Mutations in a minibinder against a Pseudidiomarina polyketide cyclase/dehydrase

The binder covers a surface of the Pseudidiomarina polyketide cyclase/dehydrase formed by helical segments and neighbouring strands and loops, where nonpolar side chains lie beside polar and charged ones. It is a 72-residue helical minibinder. Every structure and outcome described here comes from computational prediction rather than measurement.

Target sequence: MIKSAGFKLIVALATVTFTVSAAAEVTDSRHDGFTLNFERRLPVNPVGAFAAMTSEIDNWWIAAHTWYGDSQNMYLDAKLGGCLCEVAKQGQTEHLRVIKVEPGKLIRFSGGLGPLQGEGLHGVMDWRLQATDDPNQSILKVYYRVGGYSPNDLSEWAPAVDGVLQQQMDSLKAYLEQ

Starting binder sequence: LKEKPIEEYMTGEELGDLTDDETALVYRLWDKLMRAHKRRRDGEGDPDDVEQMIRDAEEELKEAIREIRAAK

The two are predicted to dock like this:
Amino acid sequence: MIKSAGFKLIVALATVTFTVSAAAEVTDSRHDGFTLNFERRLPVNPVGAFAAMTSEIDNWWIAAHTWYGDSQNMYLDAKLGGCLCEVAKQGQTEHLRVIKVEPGKLIRFSGGLGPLQGEGLHGVMDWRLQATDDPNQSILKVYYRVGGYSPNDLSEWAPAVDGVLQQQMDSLKAYLEQ
Amino acid sequence: LKEKPIEEYMTGEELGDLTDDETALVYRLWDKLMRAHKRRRDGEGDPDDVEQMIRDAEEELKEAIREIRAAK
Repeated sequence: MIKSAGFKLIVALATVTFTVSAAAEVTDSRHDGFTLNFERRLPVNPVGAFAAMTSEIDNWWIAAHTWYGDSQNMYLDAKLGGCLCEVAKQGQTEHLRVIKVEPGKLIRFSGGLGPLQGEGLHGVMDWRLQATDDPNQSILKVYYRVGGYSPNDLSEWAPAVDGVLQQQMDSLKAYLEQ
Repeated sequence: LKEKPIEEYMTGEELGDLTDDETALVYRLWDKLMRAHKRRRDGEGDPDDVEQMIRDAEEELKEAIREIRAAK
């Protein structure tokens, strides 16, 4: 696989999003941690949404939010002990580790996404799906709580992390609408 | 050989009516099929073997769906 995009560092996250989305919800933010919650209505049943968000992640994960610049390097092994992984010729990384899976309902991760990875922080992220009265629709609820010791004020990172997650789920939604 | 969304194999209504065990099975077989498609897109392995993997994975999924529908 040829990687046409330049090498991208997680630090470049700051150049993408310091604007808070109107739909973004930083629900708790402190020096030592933060909590994010938000929702998206998806035009696909919960099982289809679950399949798209996991097995098809390389089709919608935004390349600018990868270590090695190519979304096709992304892979999600949705089983206990699997990962949201990125594997390229020049290196590989575990973005998040899978710690719970209920197909069509929930995938739970542990870890620090993006710039949080190297900070010695703990994080738990849920992608939870709920049915609606419409069998061709679902509600995706995203939860992410991060905390731990940091010499940096974690409340200052929360808007950027929230913005990246909002962009990713907007990308997922756009993928499902095509 | 074309990648298809899961909804071309089972409708949203059918997927919503699956038991938890049926959902896990359909998802696992779907994921296997998608990994074979990704392997083809990435150019990994012998092209003829990868095409056979895709056909076998799709047939496994279709067979499981037929069995689910028959047990209805």

Each variant is built on, and compared with, the current lead, initially the starting binder. All mutations are in the binder.

1. Introducing tryptophan 30 to tyrosine raises predicted affinity. In binder helix 2, both rings rest against target Ala51 and Ser55, while packing against target Glu56 gives way to a hydrogen bond. The smaller ring may fit this partly polar site better. This variant becomes the current lead.

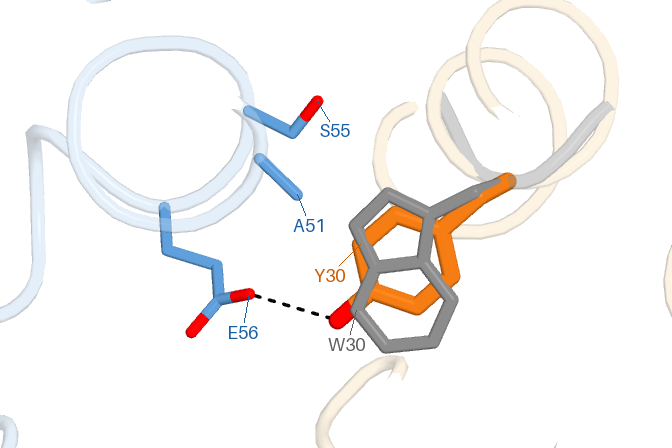
Tryptophan 30 to tyrosine beside target Ala51, Ser55 and Glu56, with the old side chain gray, the new one orange and target residues blue. Only one of the repeated predictions is pictured each time, with dashes for its possible hydrogen bonds; the text counts only contacts that most of the models share.

2. For aspartate 20 to glutamate with arginine 35 to lysine, the prediction is a neutral change. In helix 2, position 20 retains its salt bridge to target Lys105. Position 35 exchanges its salt bridge to target Asp77 for packing there and a hydrogen bond to the target Leu76 backbone. Conserved charges may explain the tolerance. The lead stands.

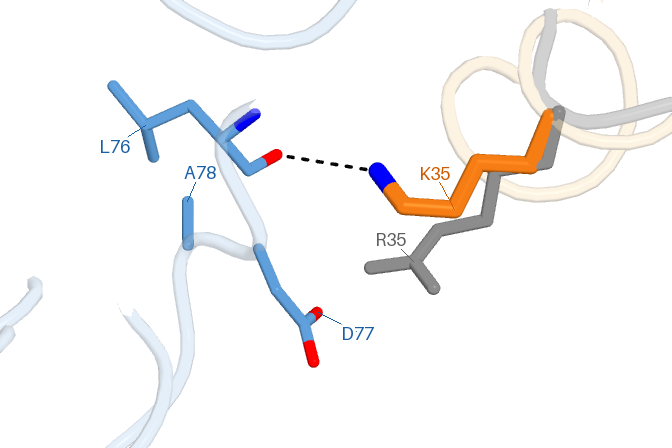
Arginine 35 to lysine beside target Leu76, Asp77 and Ala78.

3. This variant combines glycine 12 to tyrosine with leucine 15 to isoleucine. Predicted outcome: a large loss of affinity. In helix 1, binder Tyr12 adds contacts with target Val44, Asn45 and Gly48, while Ile15 keeps target Val47 but loses Asn45. Binder Glu7 and Glu13 also lose their contacts. Added bulk or altered branching may displace this segment; neither mutation is kept.

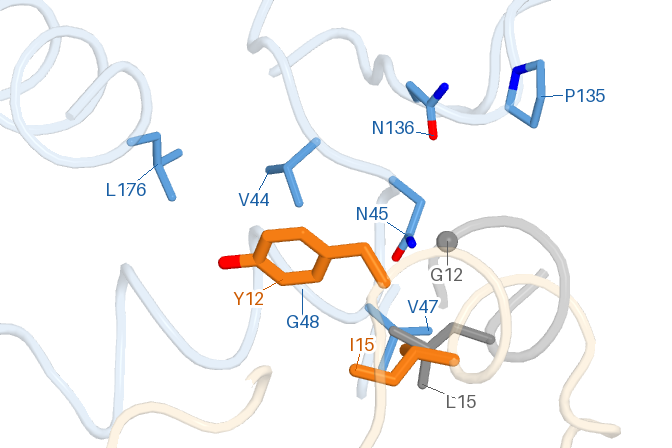
Glycine 12 to tyrosine and leucine 15 to isoleucine beside target Val44, Asn45, Val47 and Gly48.

4. Introducing glutamate 7 to leucine and aspartate 31 to glutamate sharply lowers predicted affinity. Loop position 7 still touches target Val44 but loses its hydrogen bond to Asn45. In helix 2, position 31 loses its hydrogen bond to target Ser55 and approaches the similarly charged Asp77. Either mutation could be responsible, and both are dropped.

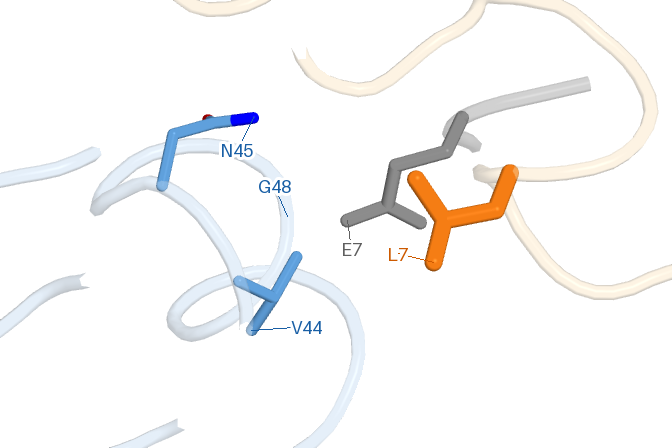
Glutamate 7 to leucine beside target Val44, Asn45 and Gly48.

5. Alanine 24 to tyrosine with methionine 34 to glutamine amounts to a neutral change in modelled affinity. In helix 2, tyrosine lies against target Pro103, which alanine only grazes, and glutamine preserves methionine's contact with target Ser55. The added packing brings no evident benefit, and the lead stands.

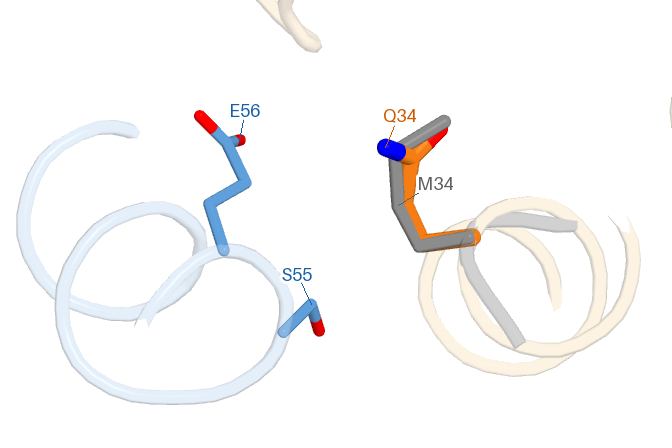
Methionine 34 to glutamine beside target Ser55 and Glu56.

6. This variant carries glutamate 3 to alanine and glutamate 13 to asparagine. Predicted outcome: essentially unchanged affinity. Loop position 3 gives up a marginal contact with target Asn59, while position 13 stays against target Pro135. Neither acid appears essential, and contacts gained and lost elsewhere may balance. Neither mutation is kept.

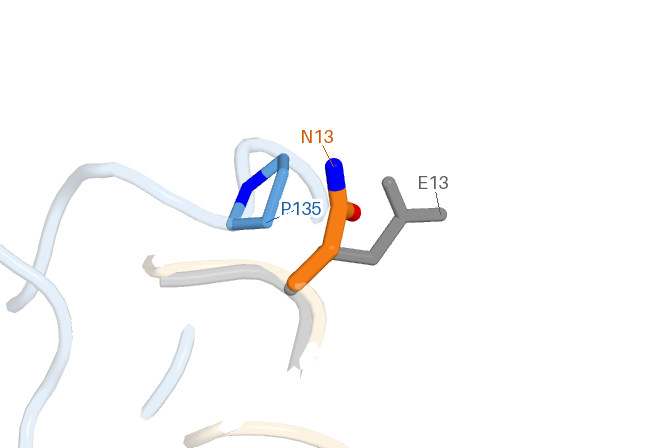
Glutamate 13 to asparagine beside target Pro135.

7. Introducing alanine 24 to tryptophan keeps predicted affinity about level. The indole covers target Val101 and Pro103, where alanine only brushes the proline. As with tyrosine, a large ring here seems to be accommodated without adding much, so alanine stays.

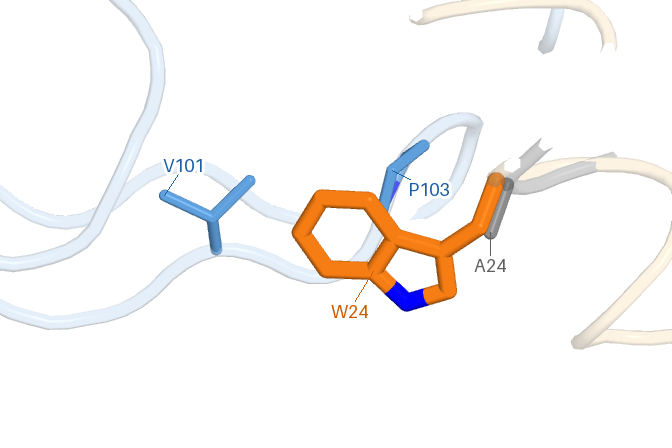
Alanine 24 to tryptophan beside target Val101 and Pro103.

8. For glutamate 7 to histidine, the prediction is a neutral change. Histidine makes no lasting contact, forfeiting glutamate's packing against target Val44 and hydrogen bond to Asn45. The backbone of binder Gly12 now bonds to that asparagine, which may compensate. The lead is unchanged.

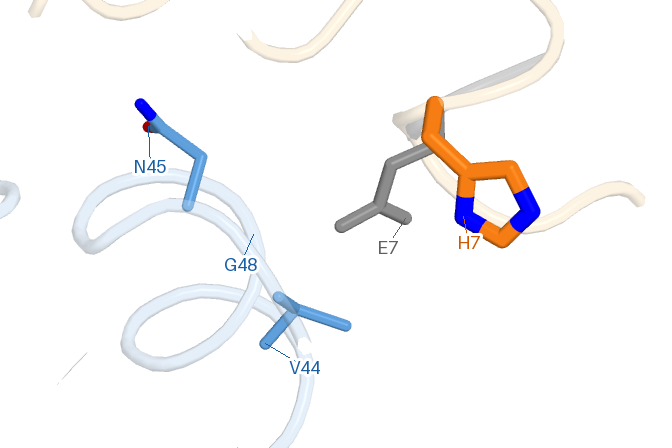
Glutamate 7 to histidine beside target Val44, Asn45 and Gly48.

9. This variant pairs leucine 15 to glutamine with tyrosine 30 to phenylalanine. Predicted outcome: a large loss of affinity. In the current lead, Leu15 meets target Asn45 and Val47, and Tyr30 meets target Ala51, Ser55 and Glu56. The variant cannot be placed reliably on the target, so its contacts are unknown. Losing either a nonpolar side chain or a hydroxyl could matter; both mutations are dropped.

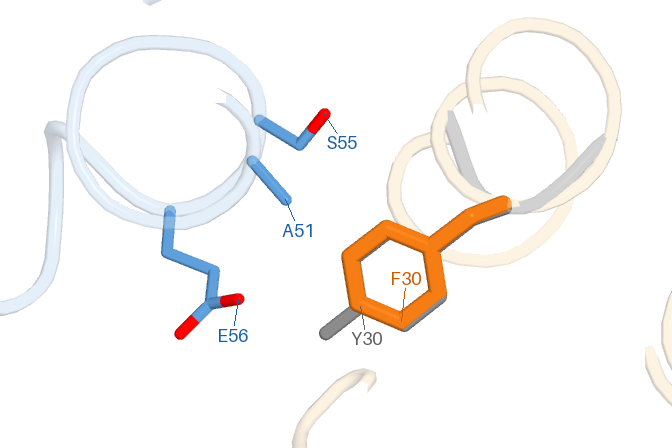
Tyrosine 30 to phenylalanine beside target Ala51, Ser55 and Glu56, with the variant superimposed on the earlier design's pose.

10. Introducing tyrosine 27 to leucine and aspartate 42 to leucine raises predicted affinity. In helix 2, binder Leu27 retains target Phe50, Ala51 and Pro103 and adds Val47, giving up Ala78 and a hydrogen bond to Thr54. Binder Leu42 settles against target Gln72, which aspartate scarcely reaches. Leucine plausibly suits the nonpolar patch around position 27, though the two contributions cannot be separated. This variant becomes the current lead.

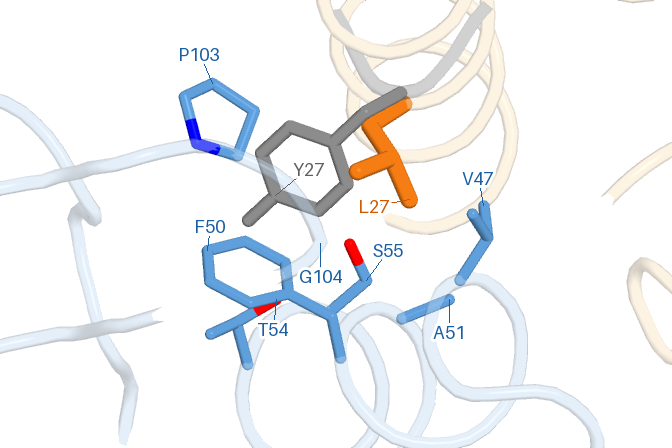
Tyrosine 27 to leucine among target Val47, Phe50, Ala51, Thr54 and Pro103.

11. Glutamate 7 to glutamine with glutamate 59 to alanine is computed to be a neutral change. Position 7 loosens its contact with target Val44, and position 59, in binder helix 3, has no stable target contact before or after. Both appear peripheral, and the lead stands.

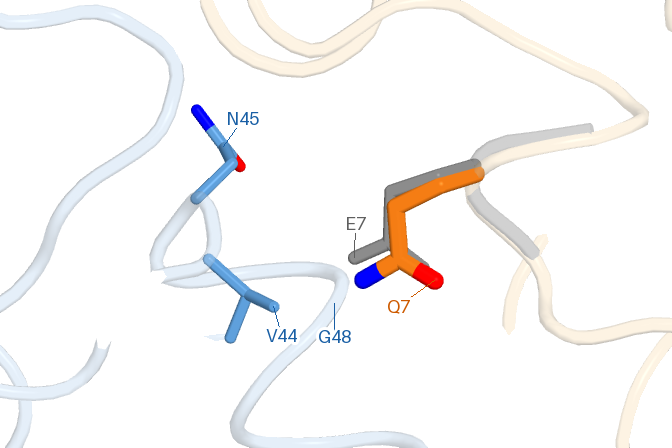
Glutamate 7 to glutamine beside target Val44, Asn45 and Gly48.

12. This variant changes glutamate 13 to aspartate. Predicted outcome: no appreciable change in affinity. Both acids lean from helix 1 onto target Pro135, suggesting that this contact does not need the longer side chain. Glutamate stays.

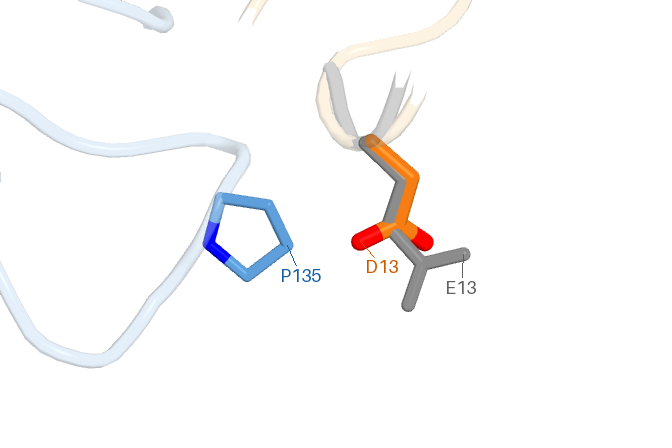
Glutamate 13 to aspartate beside target Pro135.

13. Introducing glycine 12 to tyrosine and arginine 35 to asparagine roughly maintains predicted affinity. Binder Tyr12 keeps the backbone hydrogen bond to target Asn45 and adds packing against Val44 and Gly48. Binder Asn35 hydrogen-bonds to target Asp77, which arginine only skims in this lead, while some packing is lost elsewhere. Tolerance of Tyr12 casts suspicion on Ile15 in variant 3, although the backgrounds differ. The lead stands.

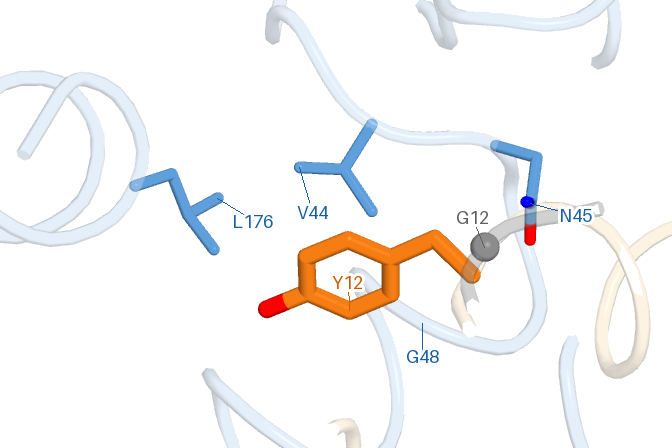
Glycine 12 to tyrosine beside target Val44, Asn45 and Gly48, with the old binder superimposed on the new pose.

14. For leucine 42 to histidine, the prediction is a neutral change. Packing against target Gln72 is replaced by a hydrogen bond to its backbone, so this site seems to accept either nonpolar or polar contact. Leucine stays.

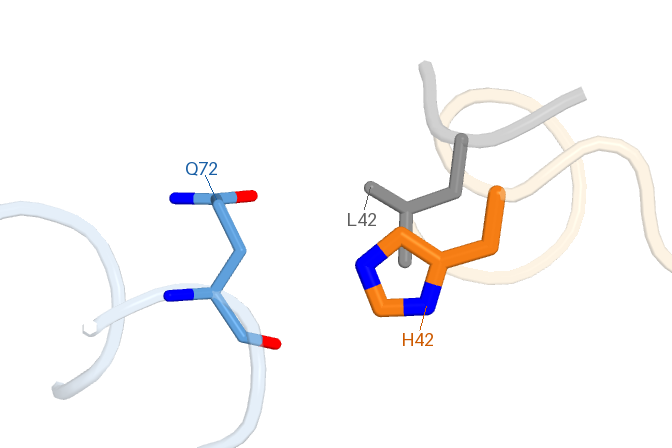
Leucine 42 to histidine beside target Gln72.

15. This variant combines leucine 27 to tryptophan with arginine 35 to proline. Predicted outcome: a loss of affinity. Tryptophan leaves target Val47, reaches Ala78 and hydrogen-bonds to Thr54 and Ser55, much like the original tyrosine. Proline loses arginine's light contact with target Leu76 and Asp77 and, lacking an amide hydrogen, may disrupt helix 2. Either could account for the loss, and neither is kept.

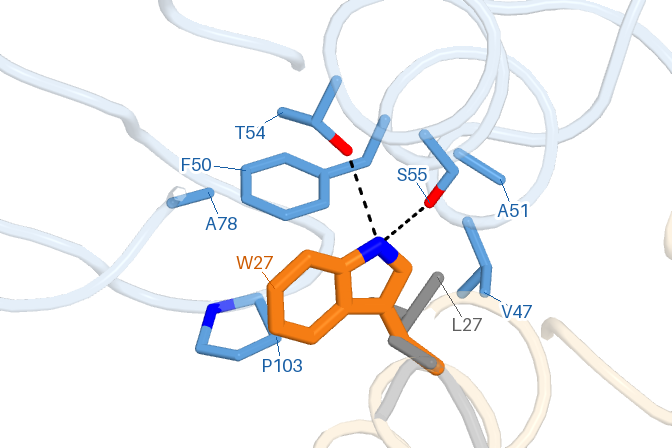
Leucine 27 to tryptophan among target Val47, Phe50, Thr54, Ser55 and Ala78.

16. Introducing glutamate 7 to glycine and lysine 38 to leucine lowers predicted affinity. Glycine loses contact with target Val44. In helix 2, lysine forms a salt bridge with target Asp58 and hydrogen-bonds to the backbone of Gln72 and Met74, whereas leucine only rests against target Tyr75. Since position 7 tolerates lost contacts in variant 8, removal of the amine is the likelier cause. Both mutations are dropped.

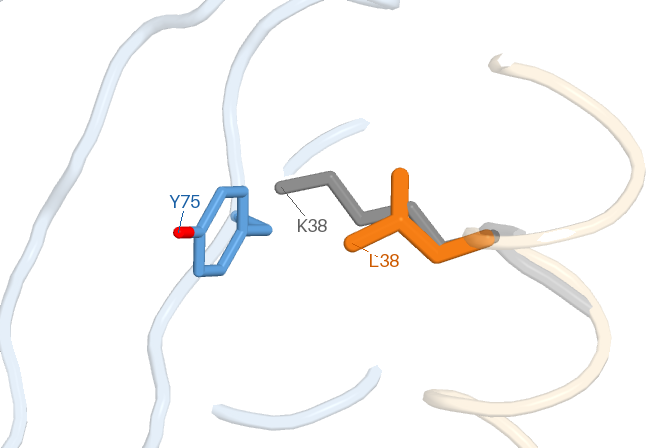
Lysine 38 to leucine beside target Tyr75, with the old binder superimposed on the new pose.

17. Tyrosine 30 to phenylalanine amounts to a neutral change in modelled affinity. The ring remains against target Ala51, Ser55 and Glu56 without the hydrogen bond to Glu56. This suggests that ring size explains variant 1 better than the hydroxyl does, and implicates binder Gln15 in variant 9. Tyrosine stays.

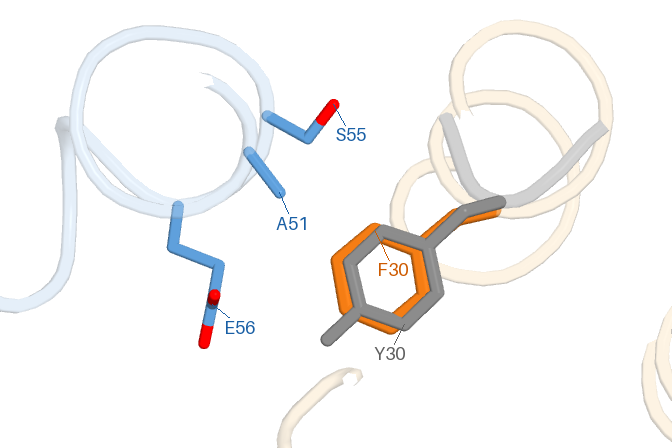
Tyrosine 30 to phenylalanine beside target Ala51, Ser55 and Glu56.

18. This variant changes aspartate 31 to isoleucine. Predicted outcome: a large loss of affinity. Aspartate touches and hydrogen-bonds to target Ser55, whereas isoleucine meets target Ala78, and binder Glu7, Leu15 and Thr23 lose some packing. Glutamate also forfeits this bond in variant 4, so a short polar side chain may be needed to position helix 2. Aspartate stays.

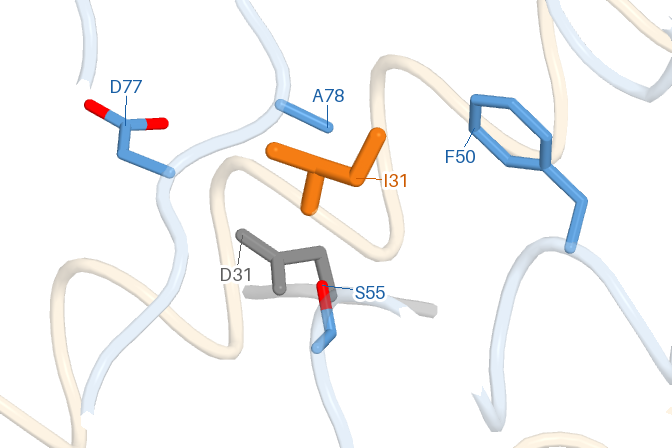
Aspartate 31 to isoleucine beside target Phe50, Ser55, Asp77 and Ala78.

The best design overall is variant 10, which carries tryptophan 30 to tyrosine, tyrosine 27 to leucine and aspartate 42 to leucine. Its predicted binding is far better than that of the starting binder, and its interface is modelled with confidence.

Final binder sequence: LKEKPIEEYMTGEELGDLTDDETALVLRLYDKLMRAHKRRRLGEGDPDDVEQMIRDAEEELKEAIREIRAAK

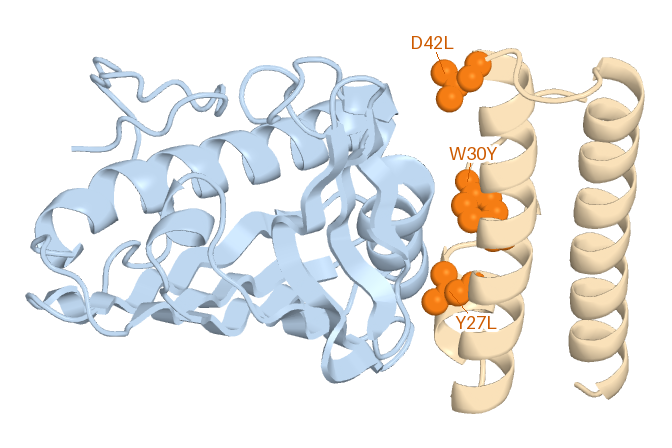
The whole final complex, with the target pale blue, the binder pale orange and side chains that differ from the start as orange spheres.

The predictions favor an interface carried mainly by binder helix 2. They favor leucine at position 27 against target Val47, Phe50, Ala51 and Pro103, although its benefit is seen only together with binder Leu42. Position 30 suits a single aromatic ring over target Ala51, Ser55 and Glu56. Position 31 suits aspartate bonded to target Ser55, and position 38 probably needs lysine's positive charge near target Asp58. In helix 1, the evidence from paired mutations supports keeping Leu15 against target Val47.

Binder positions 13, 24 and 42 accept the alternatives tested, and position 7 accepts histidine or glutamine, all without predicted gain. The clearest mutation to avoid is isoleucine at position 31. With less certainty, the predictions also disfavor glutamate there, isoleucine or glutamine at 15, large aromatics at 27, proline at 35 and leucine at 38.